User: The target is an adhesin domain-containing protein from Idiomarina.

Target sequence: MMKHKIWPLTLGFIGLVTVSTAAFSATESERTLNSSYIVNSDTDIHLDATVGTVELSVTDGDAVEVELRVESDDNGWFASGGELEKVLIKGERDGNRLEISATPNDDMSQHWIVSVPKTRSLSVNLGVGEIEGDLPFTDVDVDLGVGDISLNLANGEYKRVEASVGVGDTSLRNFGNTQENRMIVTSESSYRGNGSVSIQVEVGVGDVTLSKSN

Starting binder: DEDDLVSPETVAIVRDAFREFIGARYPDGDISDGLRRQQIDESTRFAVRRLEKSPTARLFLALLEAAQ

Co-folded model of the target and the binder:
């Protein structure tokens, strides 16, 4: 059991201090930040994004790797260049929960690229924009207010895969038999199987496509 | 009509619908006023872009209004 006695302390310490800032273009119209969080199979990962994009990828490593590009909202009247200089990626831990976000977040777009290892669960929230990429083979919950989701699910046996939208379309691809429920404005697609992993994706307004990899 | 993408009146209707939607998603105090306005603006832009591209987008707007 003594493999990494300092593991809990290292995770807590690393999570508090592992904000790295790339070479700046922050005085212009964008800024790129990077962070890394060592995790394990019992970790519940939560990403809280606001406006922009989230691109997910899968890694065999033992850390969540985060790249965040923030850029000013040209529709904004405010001097967003100064706010970009203040942005920090936050990785807050509470027990097995790792919560990743960035502040300040007003008047800017966030473009997240996140490499995720297999852990206990992954939760992604985005207010407005797009979520795309690859999911690890773990329990996942995705919540998008407005926009589109296109995700590739790992090849494997799933217990349940559900996609629902308040207004828009849902599609599950390469899952075989799926249940489809379409009302005037809402759409829901689901798959039930004999596996262990559950995926749930919800969008208020927009489209969801979930594709199982070969 | 030919270059008329979406009328200002239609944009205002769509914005009001998203103000209500975003308000329900984030009750008062859950996000800053600045972020709330930004999400309403970006949601409106998302919907307007779809309306400009196709007749299917016009159906999308009708569905959005019905969801109010």
């Amino acid at each position: 059991m003594m493999k990494h006695k300092i593991w809990p302390l290292t995770l807590g310490f690393i999570g508090l201090v592992t904000v790295s800032t790339a070479a700046f273009s922050a005085t212009e119209s964008e800024r790129t930040l990077n962070s890394s969080y060592i995790v394990n199979s019992d970790t519940d990962i939560h990403l809280d994004a606001t406006v922009g994009t989230v691109e997910l990828s899968v890694t065999d490593g033992d850390a969540v790797e985060v790249e965040l590009r923030v850029e000013s909202d040209d529709n904004g009247w405010f001097a967003s260049g100064g706010e970009l200089e203040k942005v920090l990626i936050k990785g807050e831990r509470d027990g097995n929960r790792l919560e990743i976000s960035a502040t300040p977040n007003d008047d800017m777009s966030q473009h997240w690229i996140v490499s995720v290892p297999k852990t206990r669960s992954l939760s992604v929230n985005l207010g407005v924009g797009e979520i795309e990429g690859d999911l690890p083979f773990t329990d996942v919950d995705v919540d998008l207010g407005v926009g589109d989701i296109s995700l590739n699910l790992a090849n494997g046996e799933y217990k349940r895969v559900e996609a629902s939208v308040g207004v828009g379309d849902t599609s599950l691809r390469n899952f075989g038999n799926t249940q489809e429920n379409r009302m005037i404005v809402t759409s829901e697609s689901s798959y039930r199987g004999n596996g262990s992993v559950s995926i749930q994706v919800e969008v208020g307004v927009g489209d969801v496509t979930l594709s199982k990899s070969n | 009509d030919e270059d008329d993408l979406v009328s200002p009146e239609t944009v205002a209707i769509v914005r009001d619908a998203f103000r209500e939607f975003i308000g329900a998603r984030y009750p008062d105090g859950d996000i800053s006023d600045g972020l709330r306005r930004q999400q309403i603006d970006e949601s409106t832009r998302f919907a307007v872009r779809r309306l400009e591209k196709s007749p299917t987008a016009r159906l999308f707007l009708a569905l959005l209004e019905a969801a109010q």

Advisor: Every structure and binding outcome discussed here is computed rather than measured.

User: The first step is A57I, in binder helix 3, where Ala57 has no steady target contact. Where does the variant stand relative to the start?

Advisor: Far ahead in predicted binding, so it becomes the parent, the design that further substitutions build on. Ile57 grazes target Val167 and Val205, and the pose shifts. The larger hydrophobic side chain may reseat the binder, since such light contacts alone hardly explain the gain.

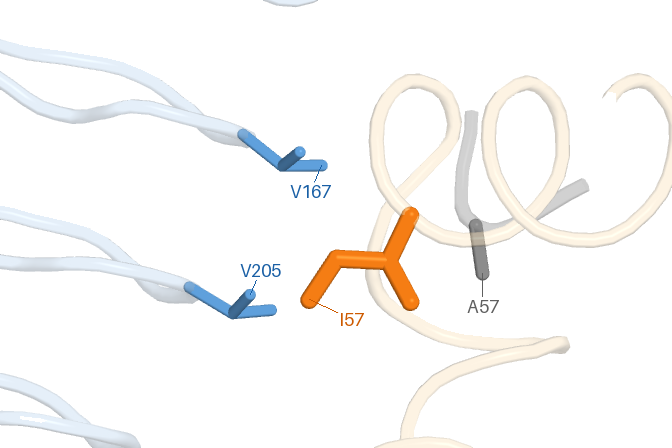
A57I by target Val167 and Val205 in the new pose, with the old side chain gray, the new one orange and target residues blue. Each close-up shows one of several predicted models, with close polar atoms joined by dashes; the text counts only contacts that most of the models share.

User: Binder loop residue Ser32 hydrogen-bonds to target Asp106. Can I order S32R without worrying about losing binding?

Advisor: No, predicted binding drops sharply. The variant has no reliable placement on the target. Despite its complementary charge, arginine may be too long to replace serine's close hydrogen bond.

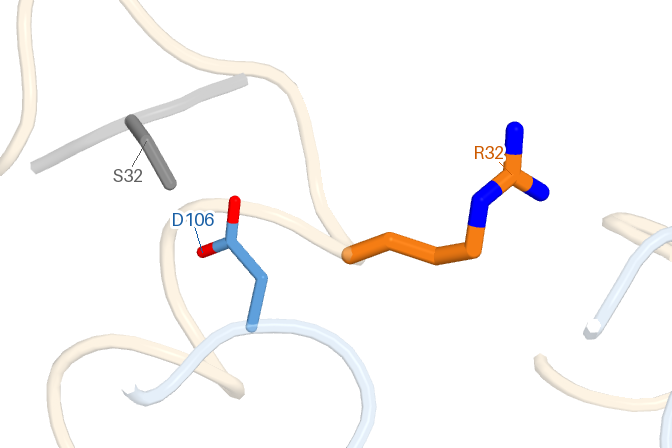
S32R overlaid on the parent's pose, with target Asp106.

User: Arg25, in binder helix 1, forms a salt bridge with target Asp143, hydrogen-bonds to Asn125 and the Leu126 backbone, and rests against Gly145. Does R25V raise, lower or preserve binding?

Advisor: It lowers predicted binding greatly. No dependable pose emerges, probably because valine lacks the reach, charge and hydrogen-bond donors for that network.

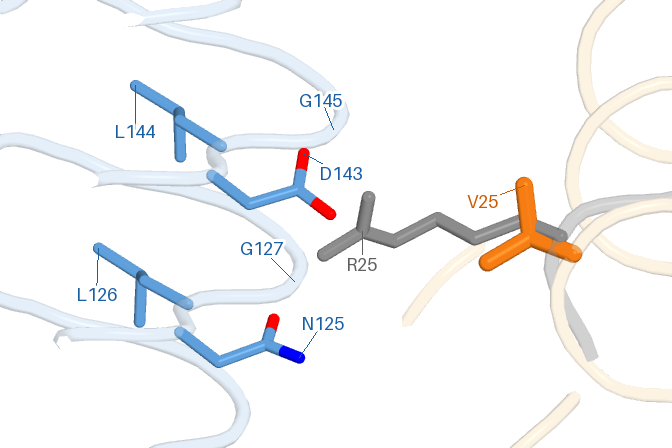
R25V overlaid on the parent's pose, with target Asn125, Leu126, Asp143 and Gly145.

User: Thr56, in binder helix 3, lies against target Val167, Gly168 and Val185 and hydrogen-bonds to Arg182. Where does T56Y stand?

Advisor: Far behind the parent in the predictions. Its placement is uncertain, but a tyrosine ring plausibly overfills a space that suits threonine.

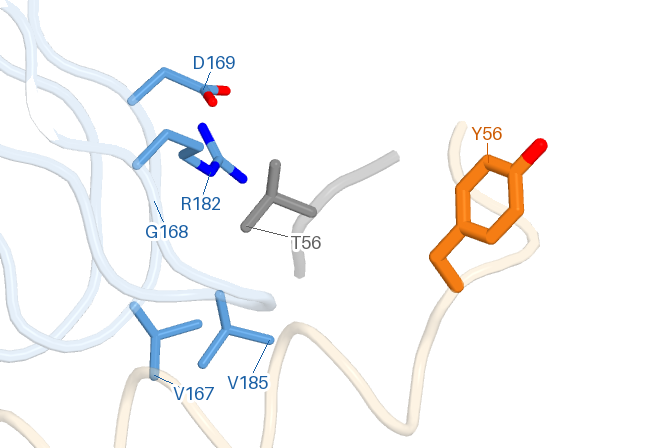
T56Y overlaid on the parent's pose, with target Val167, Gly168, Arg182 and Val185.

User: Arg50, in binder helix 2, forms salt bridges with target Asp148 and Asp207. Can I order R50M without losing binding?

Advisor: No, binding is expected to fall steeply. The model finds no convincing pose. Methionine is long but nonpolar, which may leave the aspartates without a polar partner.

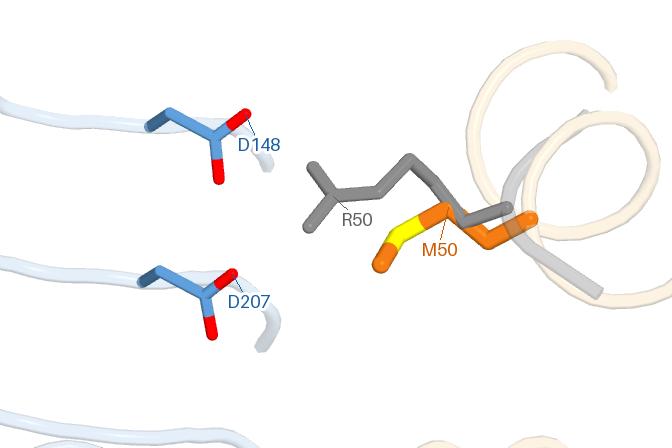
R50M overlaid on the parent's pose, with target Asp148 and Asp207.

User: Gly34, in binder helix 2, brushes target Asp106. Indicate whether G34Y raises, lowers or preserves binding.

Advisor: It lowers computed binding severely, leaving no trustworthy pose. A bulky ring may crowd the interface, or the backbone may need glycine's flexibility here.

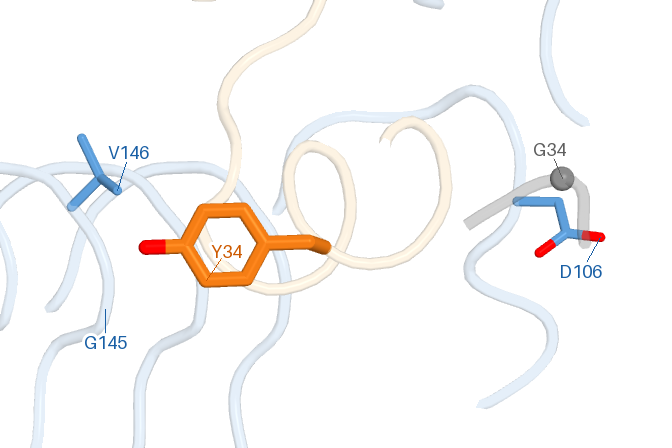
G34Y overlaid on the parent's pose, with target Asp106, Gly145 and Val146.

User: Phe21, in binder helix 1, sits against target Gly145, Val146 and Gly204. How does F21Y compare with the parent?

Advisor: It is predicted to fall far behind, and its position is unresolved. Tyrosine adds only a hydroxyl, so this spot may lack either the room or a hydrogen-bond partner for it.

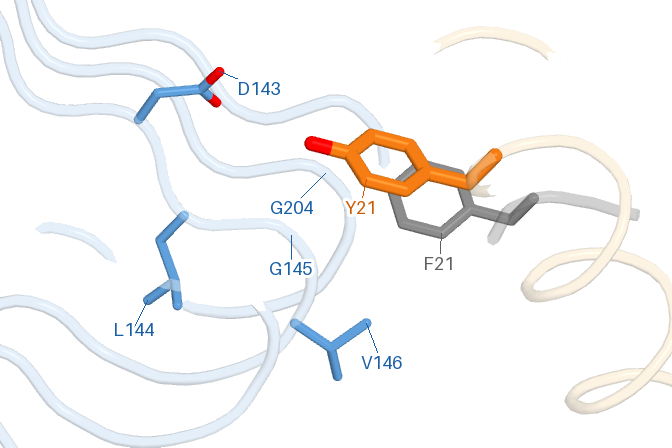
F21Y overlaid on the parent's pose, with target Gly145, Val146 and Gly204.

User: R25E replaces the binder arginine that pairs with target Asp143. Can I order it and keep binding?

Advisor: No, a large loss is predicted. There is no reliable pose to inspect, but glutamate cannot make the salt bridge and probably repels that aspartate.

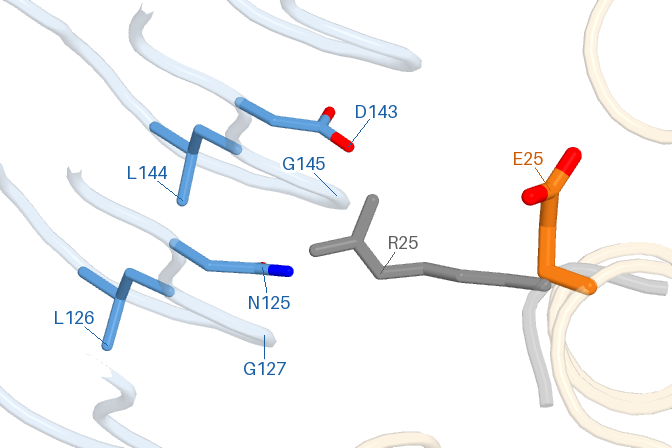
R25E overlaid on the parent's pose, with target Asn125, Leu126, Asp143 and Gly145.

User: Binder loop residue Asp30 makes no consistent target contact. Does D30A raise, lower or preserve binding?

Advisor: It raises predicted binding and joins A57I in the parent. Ala30 has no steady contact either, so contacts do not explain the gain. Removing negative charge might help against an acidic target.

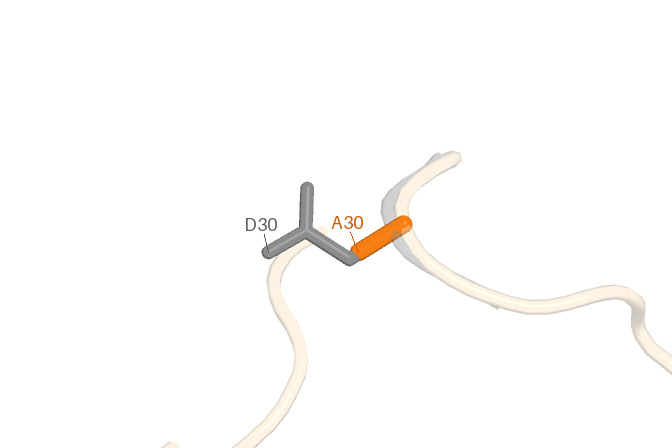
D30A, with no target residue close enough to be drawn.

User: Leu5, in a binder loop, also lacks a steady target contact. Where does L5R stand?

Advisor: About level with the parent in predicted binding, so Leu5 stays. Arg5 finds no lasting partner on the target, which may be why the change matters little.

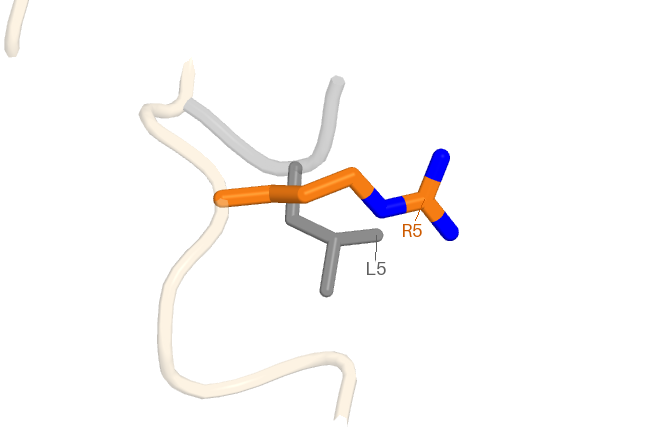
L5R, with no target residue near enough to show.

User: Ala17, in binder helix 1, has no stable contact with the target. Can I order A17F without worrying about binding?

Advisor: Yes, binding is predicted to improve, and the parent now carries A57I, D30A and A17F. Phe17 just reaches target Val205, possibly extending the hydrophobic patch that binder Phe18 forms there.

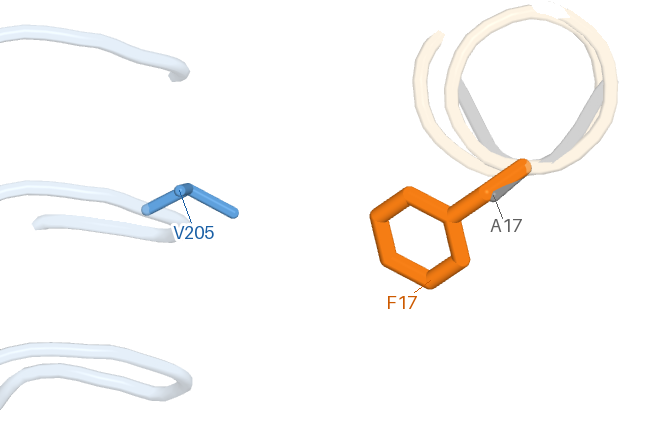
A17F with target Val205.

User: R50Q replaces the binder arginine that bridges target Asp148 and Asp207. Does it raise, lower or preserve binding?

Advisor: It roughly preserves predicted binding, and the parent keeps Arg50. Gln50 loses the salt bridges and only skims target Asp148, while binder Gln38 gains packing against target Asp107, and binder Glu42 against target Val51. Those gains may compensate, and a long polar side chain may suffice. R50M has an earlier parent, so the comparison with methionine is imperfect.

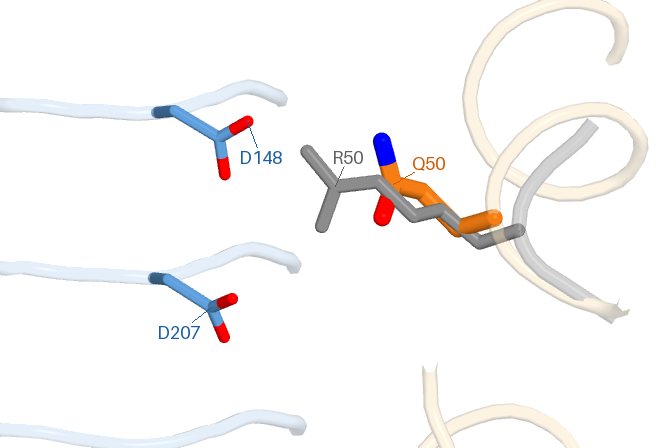
R50Q with target Asp148 and Asp207.

User: Leu63, in binder helix 3, lightly contacts target Ile184 and Val185. Where does L63M stand relative to the parent?

Advisor: About level in the predictions, so it is not carried forward. Met63 settles against target Ile184, suggesting that either hydrophobic side chain serves here.

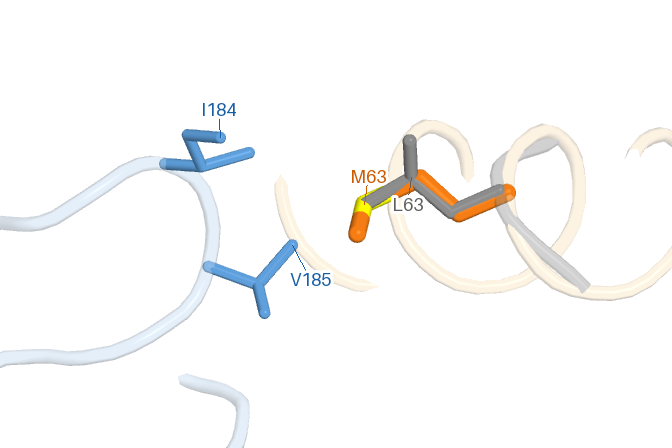
L63M with target Ile184 and Val185.

User: Returning to binder Arg50, the partner of target Asp148 and Asp207, can I order R50V without losing binding?

Advisor: No, modelled binding drops heavily, with no well-defined pose. Valine, like methionine, is nonpolar, whereas glutamine is tolerated, so polarity seems to matter more than charge here. Valine's branching may also weaken the helix.

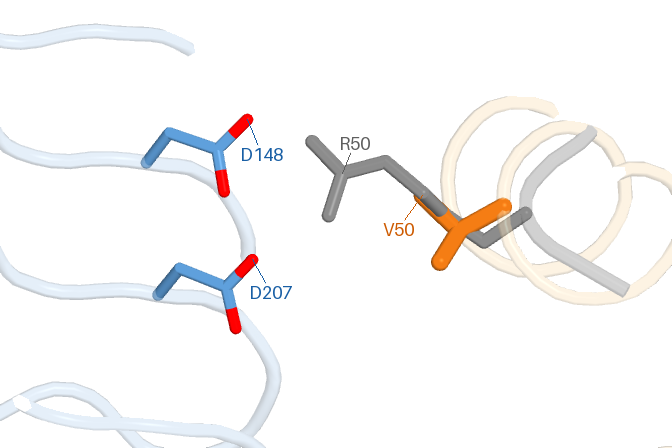
R50V overlaid on the parent's pose, with target Asp148 and Asp207.

User: In this parent, binder Arg25 contacts target Asp143, Gly145 and the Leu126 backbone. Indicate whether R25T raises, lowers or preserves binding.

Advisor: It lowers predicted binding, so Arg25 stays. Thr25 holds no steady target contact, and binder Gln39 loses its packing against target Gly127. Like valine and glutamate, threonine lacks arginine's reach and positive charge, a likely reason for the loss.

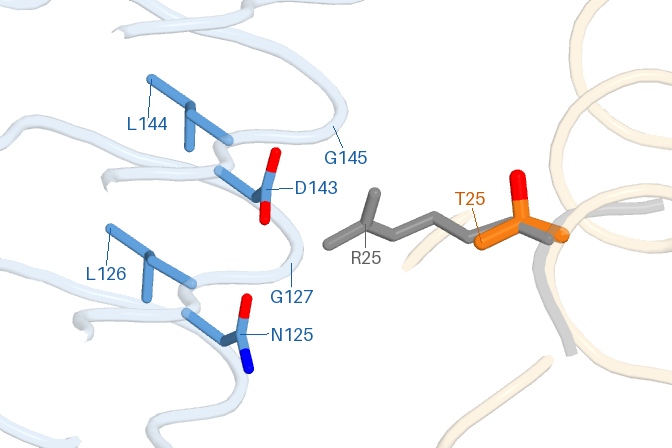
R25T with target Leu126, Gly127, Asp143 and Gly145.

User: Which design ranks highest overall?

Advisor: The one with A17F, D30A and A57I, which is predicted to bind far better than the start and has a confidently modelled interface.

Its sequence: DEDDLVSPETVAIVRDFFREFIGARYPDGAISDGLRRQQIDESTRFAVRRLEKSPTIRLFLALLEAAQ

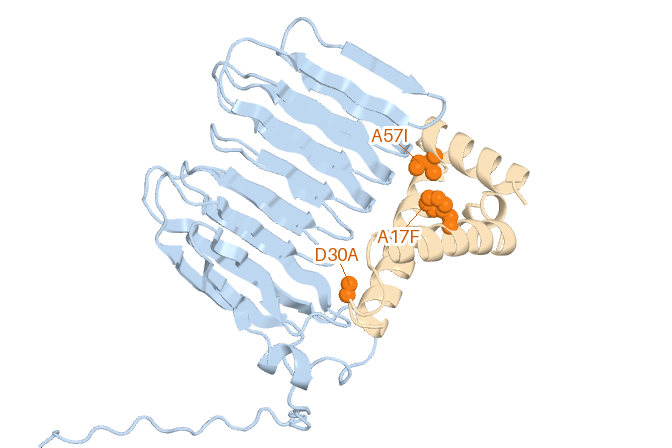
The whole complex, with the target pale blue, the binder pale orange and side chains that differ from the start as orange spheres.

User: What does this target want from a binder?

Advisor: The predictions favor hydrophobic cover for the target's valine- and glycine-rich surface. Binder Phe18, Phe21 and Phe46 gather around target Val146, while binder Thr56, Leu59 and Phe60 together cover target Val167, Ile184 and Val185. At binder positions 57 and 17, isoleucine and phenylalanine respectively are preferred to alanine, and position 63 accepts leucine or methionine.

Polar contacts surround this patch. The models favor binder Arg25 against target Asp143, small polar Ser32 against target Asp106, and arginine or glutamine at binder position 50, near target Asp148. Binder Gln38 and Gln39 hydrogen-bond to the target backbone, though no step tests them. Alanine is preferred to aspartate at binder position 30, for reasons the contacts leave open.

The predictions argue against tyrosine at binder positions 21, 34 and 56, arginine at 32, nonpolar side chains at 50, and short or acidic ones at 25.